The target was the uncharacterized protein YizA from Bacillus subtilis.

Target sequence: MMKFFEYNWQVRDQWFTWCHQLTTEELLKNRLGGVENILYTLFHIIDVEYSWIRAIQGKEDIAVQFADYQTLNKVKSLSNTFRTEIIDVLQTHSDQIKDELVSVPWETGVLYTRDEILHHIIAHEIHHIGQLSVWARELKLSPVSASFIGRTLKPIHSY

Starting minibinder sequence: RNFMAEVRKSTNPEKPVDEILEDLKGLGGGLTEDQQKQFDEYKKDLEDAKELVKKYKGSKEHQKIAALVAADMLNNFQELLAQ

The two are predicted to dock like this:
């Protein structure tokens, strides 16, 4: 499971680098498919990841607003900021705690397993990243590689 | 004075954003056209981060996020200028 977080983070960071070839206007242009636009897609990915990681920690939700992060630099730095906290949580994860029940702050009386939440975070990002590849092709640009095979990943424990 | 040493001093993550912005005011000279464009965008983004800290004055955790975002952007700027 941790290798999927490592993969997602490497792919996400490559998409942030890829986005430097576009203007802020192009990143914010609403497009068909996916969710709104390229920049919002990246913001939505990191917002959902962070919200679920706070739920795992038993912390209150922090509702960041996309209106406050309307440039690539802001969204990338928001991603980096959240990742520091997320790394700490993932470094403590093990099979011994994977079935622990988590109460979520936005759904009263609903419980999910820790394992189910972590898998949701992984799958949710992969789903949304797929739309960026479609939009890259529509723009006549080469997308970031989606391959898991052949990557040199940065292990969670090496941070 | 070593320009990169001044930028590194300005990227202290415990430093308030408005102090960081003040330290950066004198550093824009001698840049390439691409570096100047990125520097100007960076300064604008940092001014916005200062306003976010003020906007969320009733939430210590939100203010902390805004401050850490500004610190990360300054660190990325330092790496950019090293190229």
């Amino acid at each position: 499971m941790m290798k999927f977080f490592e993969y997602n983070w490497q792919v996400r960071d490559q998409w942030f680098t890829w986005c430097h070839q576009l203007t802020t206007e192009e990143l914010l242009k609403n497009r068909l498919g996916g969710v709104e636009n390229i920049l919002y897609t990246l913001f939505h990915i990191i917002d959902v990841e962070y919200s679920w990681i706070r739920a795992i920690q038993g912390k209150e939700d922090i509702a960041v607003q996309f209106a406050d992060y309307q440039t690539l630099n802001k969204v990338k730095s928001l991603s980096n900021t959240f990742r520091t906290e997320i790394i700490d949580v993932l470094q403590t994860h093990s099979d011994q705690i994977k079935d622990e029940l988590v109460s979520v702050p936005w759904e009263t009386g609903v419980l999910y397993t820790r394992d189910e939440i972590l898998h949701h975070i992984i799958a949710h990002e992969i789903h949304h990243i797929g739309q960026l590849s479609v939009w890259a092709r529509e723009l006549k640009l080469s997308p970031v590689s989606a391959s898991f095979i052949g990557r040199t990943l940065k292990p969670i424990h090496s941070y | 004075r070593n320009f990169m040493a001044e930028v590194r001093k300005s990227t202290n993550p415990e430093k308030p954003v408005d102090e960081i912005l003040e330290d950066l005011k004198g550093l824009g000279g001698g840049l390439t056209e691409d570096q100047q464009k990125q520097f100007d965008e960076y300064k604008k983004d940092l001014e916005d981060a200062k306003e976010l800290v003020k906007k969320y004055k009733g939430s210590k955790e939100h203010q902390k996020i805004a401050a850490l975002v500004a610190a990360d952007m300054l660190n990325n700027f330092q790496e950019l200028l090293a190229q």

Every structure and binding outcome described here was predicted computationally rather than measured.

## Design 1: D72Y

D72Y replaced a helix 4 aspartate that hydrogen-bonded to target S77 and N80. With this mutation, predicted association deteriorated sharply, and the starting sequence remained the running best. No reliable binding mode emerged, perhaps because a bulky ring could not reproduce the short polar contacts of aspartate.

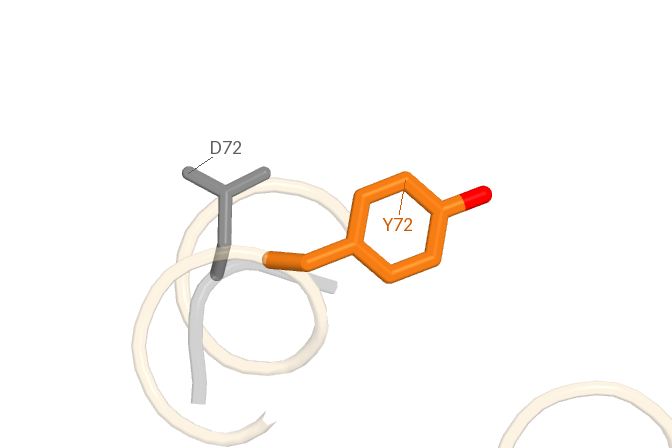
D72Y, with the old binder overlaid on the new pose, the old side chain gray and the new orange; target residues, elsewhere blue, are too distant to draw. In every panel, a dashed line is a polar contact in that particular model; the text follows the consensus of the predictions, so the two can differ.

## Design 2: V69M/M73D

V69M/M73D altered two helix 4 residues: V69 lay against target Y69, S77 and L78, and M73 against target N73 and K74. The design was predicted to bind worse than the running best. Binder M69 additionally reached target K74 and T81, and D73 hydrogen-bonded to target S77, but binder D45 lost its contacts. Either mutation may have disturbed the seating of neighboring helix 3.

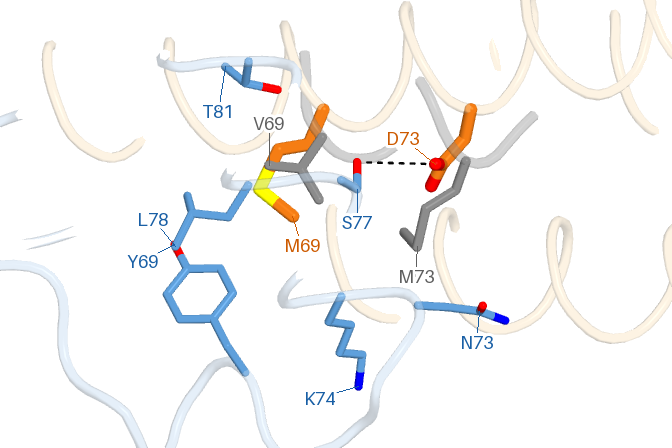
V69M/M73D beside target Y69, N73, K74, S77, L78 and T81.

## Design 3: E61W/V69L/D72H

E61W/V69L/D72H changed binder E61, which formed a salt bridge with target R54 and touched I62, along with the valine and aspartate that met target S77. The mutations greatly diminished predicted affinity. The binder could not be placed reliably; losing the D72 hydrogen bonds was one possible cause, though no mutation was isolated.

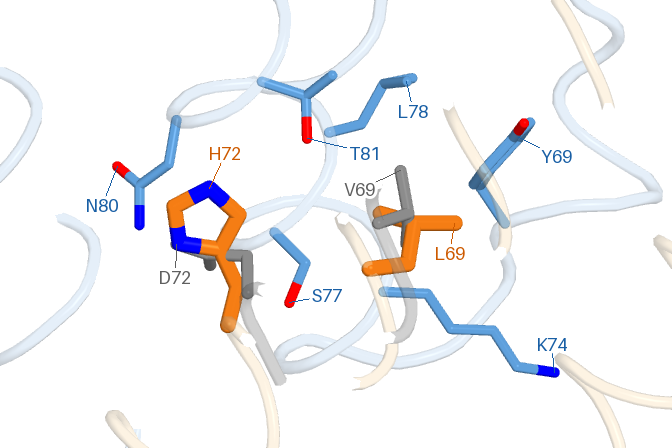
V69L/D72H beside target Y69, K74, S77, L78, N80 and T81.

## Design 4: E14A

E14A removed a helix 2 glutamate that had no persistent target contact. Modelled association held, and the running best was unchanged. Alanine likewise stayed off the target, which probably explained the tolerance, although binder Y56 and M73 gained packing against target D68 and S77, respectively.

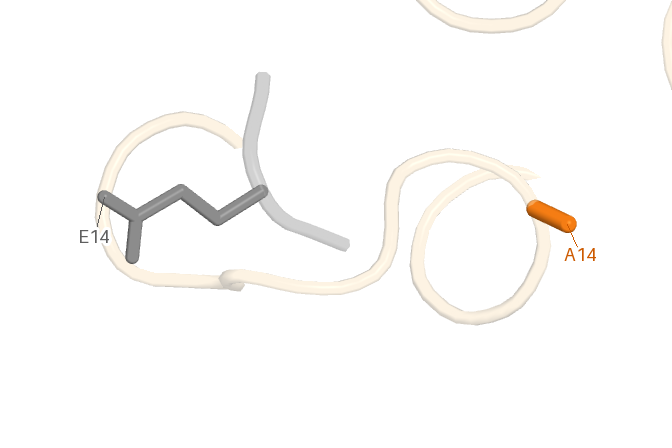
E14A, with the old binder overlaid on the new pose and no target residue near enough to draw.

## Design 5: N76T

N76T changed a helix 4 asparagine that only grazed target S77 and N80. The design was expected to bind about as well as the running best and was not retained. Threonine made no lasting contact, and changes elsewhere, including a hydrogen bond from binder Y42 to target N73, brought no evident net benefit.

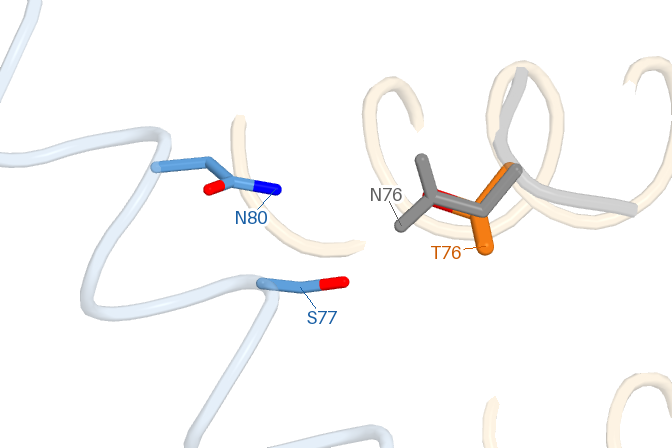
N76T beside target S77 and N80.

## Design 6: E41S/K55N

E41S/K55N affected helix 3, where E41 brushed target N73 and K55 formed a salt bridge with target D68. The pair diminished computed affinity. Binder S41 remained marginal, N55 fell out of contact, and Y56 lost its hydrogen bond to target D68. The weakened hold on that aspartate seemed the likeliest cause.

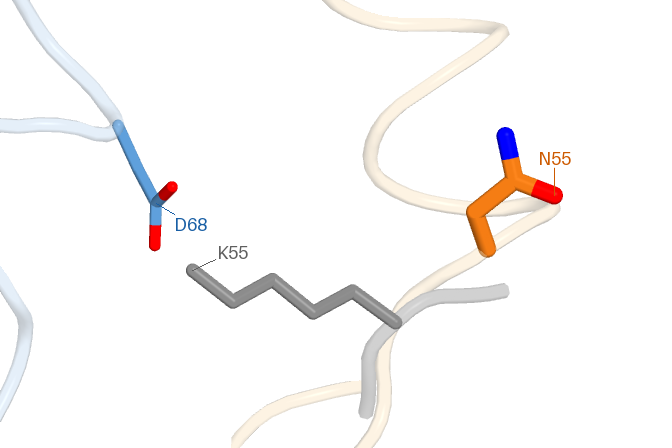
K55N beside target D68.

## Design 7: D45Y/V69H/D72S

D45Y/V69H/D72S replaced helix 3 residue D45, which hydrogen-bonded to target T71 and N73 and rested against K74, together with the helix 4 pair contacting target S77. Predicted association deteriorated severely. No dependable complex was obtained. A polar histidine at a largely nonpolar site and the loss of the D72 carboxylate may both have contributed.

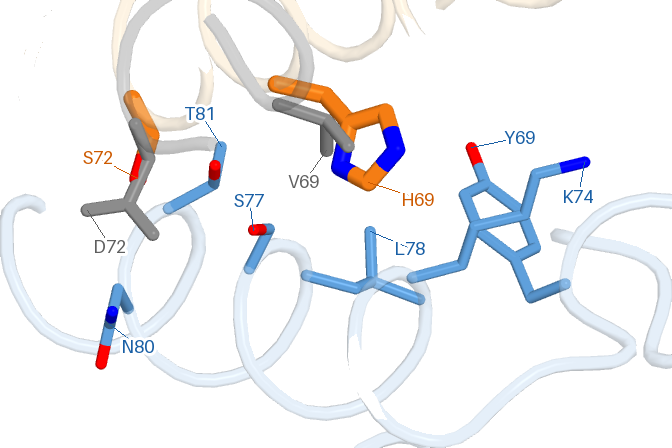
V69H/D72S beside target Y69, K74, S77, L78, N80 and T81.

## Design 8: D45Q/V69L

D45Q/V69L lengthened both the aspartate facing target T71, N73 and K74 and the valine facing target Y69, S77 and L78. The design was predicted to bind far worse than the running best. Leucine kept the valine's partners, but binder Q45 only skimmed target N73, and binder M73 lost target K74. Poorer packing around that lysine was a plausible cause, attributable to either mutation.

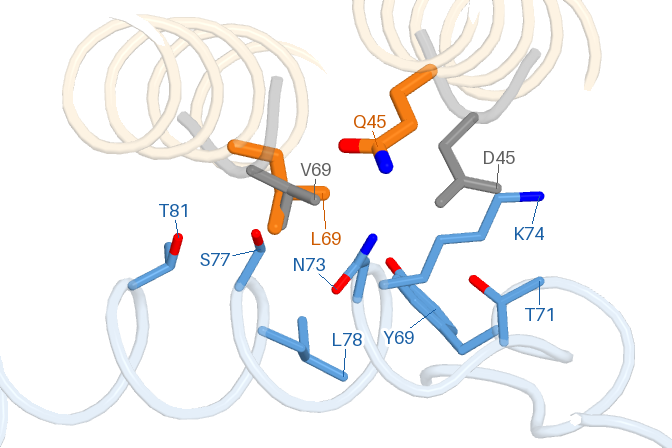
D45Q/V69L beside target Y69, T71, N73, K74, S77 and L78.

## Design 9: E41T/D45Y

E41T/D45Y changed two helix 3 acids, the first glancing off target N73 and the second hydrogen-bonded to it and to T71. The mutations left predicted affinity essentially intact and were not carried forward. Binder Y45 lay against target T71, N73 and K74, while binder R8 and the V69 backbone gained hydrogen bonds to target T84 and T81, respectively. These contacts may have offset the lost aspartate bonds.

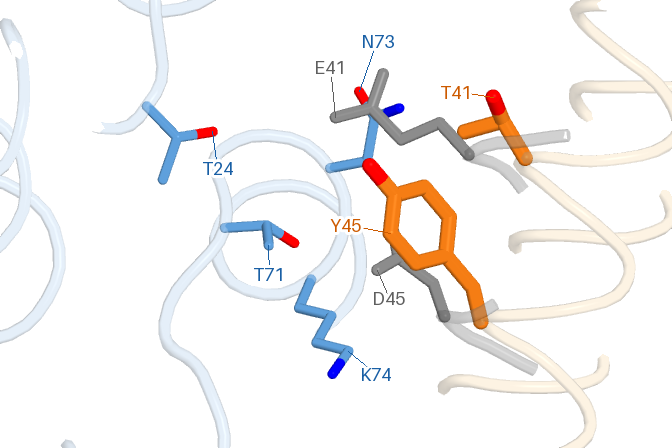
E41T/D45Y beside target T24, T71, N73 and K74.

## Design 10: D72P

D72P substituted proline for the aspartate bonded to target S77 and N80. With it, modelled association deteriorated greatly. Proline scarcely reached target S77, and binder D45 lost its hydrogen bonds, although binder F3 and M4 now met target N80. Besides lacking a carboxylate, proline has no backbone amide hydrogen and may have distorted helix 4.

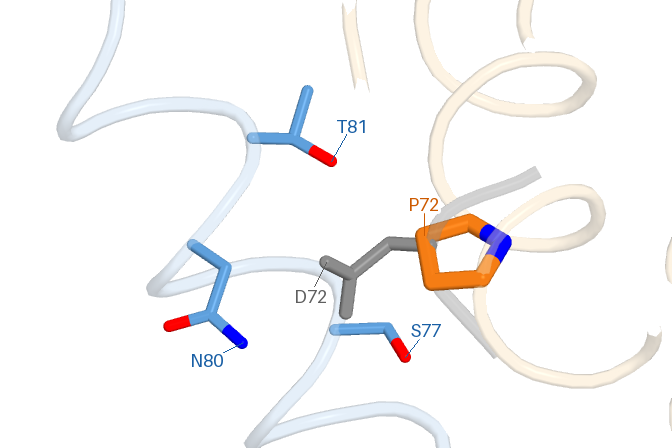
D72P beside target S77, N80 and T81.

## Design 11: D45Q/Y56N

D45Q/Y56N altered two hydrogen-bonding residues of helix 3, the first engaging target T71 and N73 and the second target D68. The design was expected to bind far worse than the running best. No trustworthy placement was found, suggesting that the helix could not tolerate changes at both attachment points.

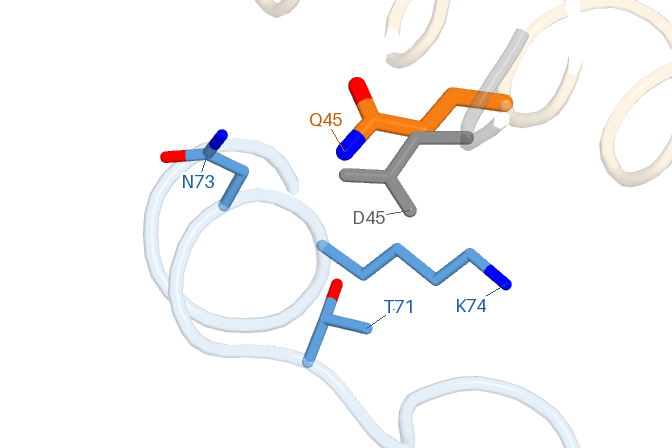
D45Q beside target T71, N73 and K74.

## Design 12: E61R/D72K

E61R/D72K reversed two helix 4 charges, one paired with target R54 and the other bonded to target S77 and N80. The mutations diminished computed affinity. Binder R61 formed an alternative salt bridge with target E60, while K72 touched target N80 and T81 without hydrogen bonding. The new contacts apparently failed to make up for those lost.

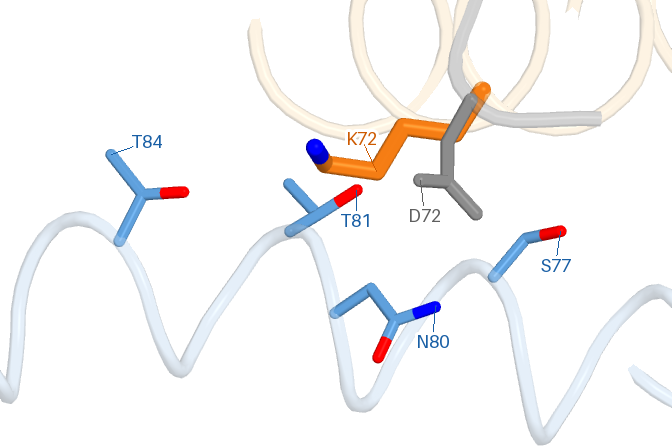
D72K beside target S77, N80, T81 and T84.

## Design 13: K55N/E61F

K55N/E61F replaced the binder's salt-bridge partners for target D68 and R54. With both mutations, predicted association deteriorated sharply. Binder F61 leaned on target E60 and I62, but N55 made no stable contact. Binder Y56 again lost its hydrogen bond to target D68, and L52 its packing against target Y69. As in design 6, a loosened helix 3 may have been responsible.

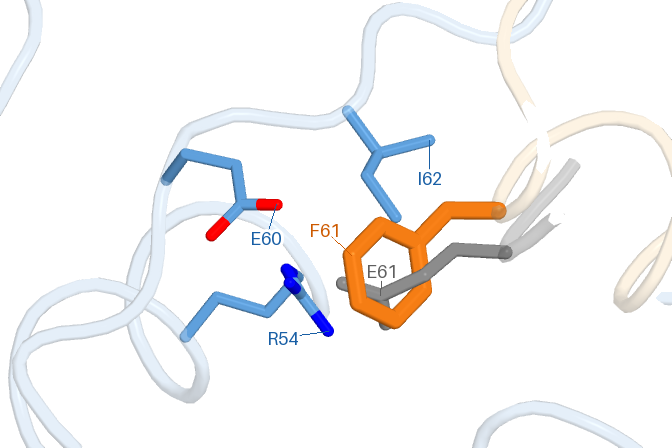
E61F beside target R54, E60 and I62.

## Design 14: Q35E

Q35E introduced a negative charge at a helix 3 position with no sustained target contact. The design was predicted to bind far better and became the running best. Glutamate also stayed clear of the target, and no contacts changed elsewhere, so the interface did not explain the gain.

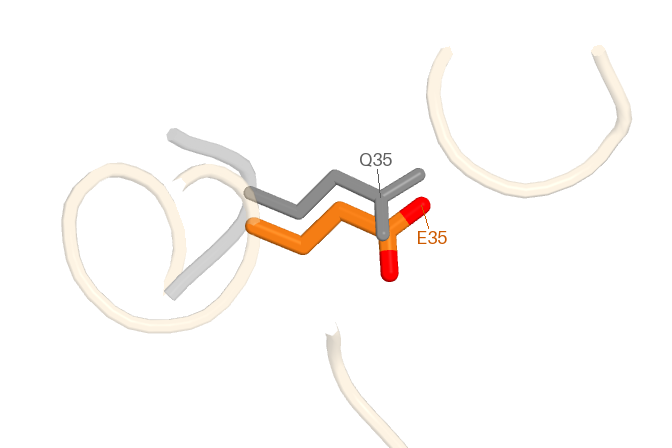
Q35E, with no target residue near enough to draw.

## Design 15: H62M/L68S

H62M/L68S, made on the Q35E background, changed helix 4 residues that rested against target I62 and T81, respectively. The pair diminished predicted affinity. Binder M62 touched target I62 and V64, and both S68 and the V69 backbone hydrogen-bonded to target T81. Added contacts thus did not ensure improvement; exposed hydrogen bonds may have been a poor exchange for leucine's nonpolar surface.

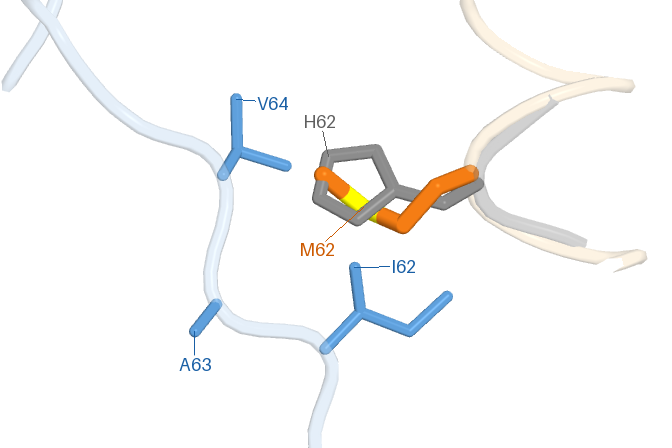
H62M beside target I62, A63 and V64.

## Design 16: I65V

I65V shortened a helix 4 isoleucine that contacted target I62 and F82. Modelled association deteriorated relative to the running best. Valine retained target I62 but no longer reached F82, and packing gained elsewhere did not compensate. The single extra carbon of isoleucine probably helped fill this hydrophobic patch.

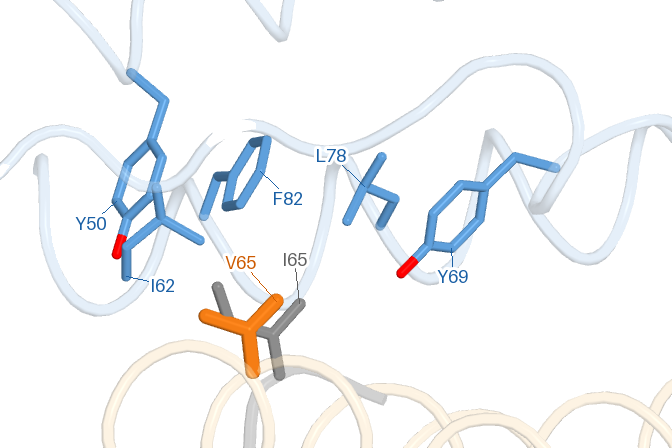
I65V beside target Y50, I62, Y69, L78 and F82.

## Design 17: R8K/H62Q/V69M

R8K/H62Q/V69M changed a helix 1 arginine grazing target T84, the histidine on target I62, and the valine against target Y69, S77 and L78. The design was expected to bind far worse than the running best. All three replacements kept those contacts, and binder M69 added target K74 and a backbone hydrogen bond to T81. Binder M73 shifted from target N73 to S77, possibly reflecting crowding by the larger residue at position 69.

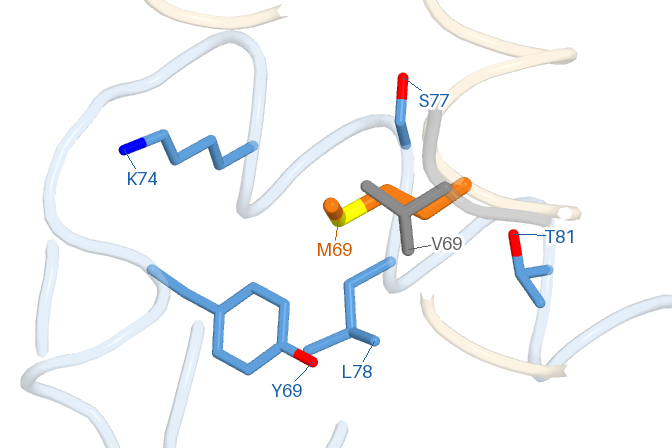
V69M beside target Y69, K74, S77, L78 and T81.

## Design 18: N2D/N12D/E61Q

N2D/N12D/E61Q made two loop asparagines outside the interface acidic and neutralized the glutamate contacting target R54 and I62. The mutations enhanced predicted affinity and joined Q35E in the running best. Neither aspartate engaged the target, and binder Q61 kept target I62 without the salt bridge. That bridge was apparently dispensable here, but the contacts did not account for the improvement.

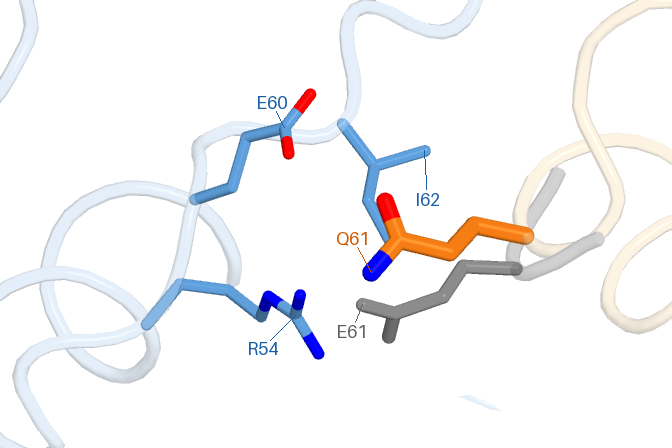
E61Q beside target R54, E60 and I62.

## Design 19: P13L/H62K

P13L/H62K replaced a helix 2 proline outside the interface and a histidine that, in the running best, touched target I62 and hydrogen-bonded to the backbone of target A63. Computed association improved slightly, and both mutations were retained. Binder L13 made no lasting contact, while K62 kept the hydrogen bond but lost the packing. Flexible lysine may suit that bond, although the small gain could have come from either mutation.

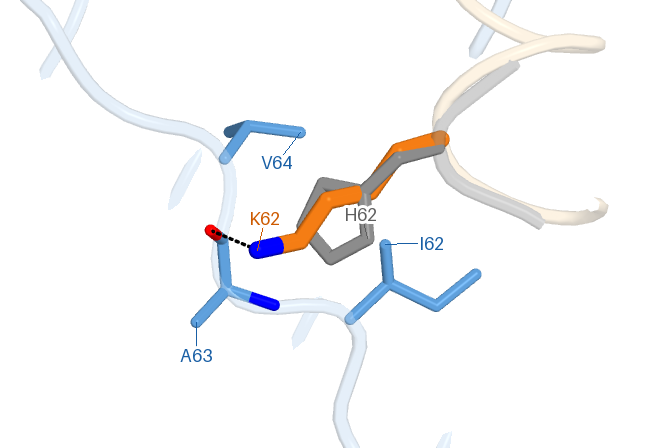
H62K beside target I62, A63 and V64.

## The final design and the preferences of YizA

Design 19 was the best overall, carrying N2D/N12D/P13L/Q35E/E61Q/H62K. It was predicted to bind far better than the starting design, with a confidently modelled interface.

Final sequence: RDFMAEVRKSTDLEKPVDEILEDLKGLGGGLTEDEQKQFDEYKKDLEDAKELVKKYKGSKQKQKIAALVAADMLNNFQELLAQ

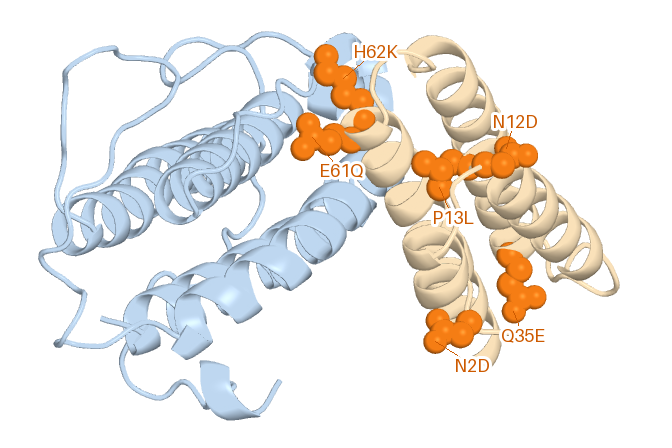
The final complex, with the target pale blue, the binder pale orange and side chains that differ from the start as orange spheres.

The predictions favored an interface carried by binder helices 3 and 4. Helix 3 supplied complementary charge and hydrogen bonds: D48 paired with target K74, K55 and Y56 held target D68, and L52 lay against target D68 and Y69. Binder position 45 appeared to need a side chain engaging target T71, N73 and K74. Aspartate did so, and tyrosine was tolerated alongside E41T, whereas both designs with D45Q fared poorly, as did both with K55N, always in combination with another mutation.

On helix 4, the predictions favored closely sized nonpolar residues: isoleucine at 65 to reach target F82, leucine at 68 against target T81, valine at 69 against target Y69, S77 and L78, and methionine at 73 against target N73 and K74. Only I65 among these was tested alone, but every design enlarging V69 lost predicted affinity. So did every design replacing D72, whose carboxylate hydrogen-bonded to target S77 and N80; tyrosine and proline were each highly unfavorable on their own.

Binder positions 61 and 62 accepted glutamine and lysine, which preserved packing against target I62 and a hydrogen bond to the backbone of target A63. Overall, the predictions favored conserving the central contacts while varying the periphery and positions outside the interface, where Q35E gave the largest computed gain without any visible change in contacts.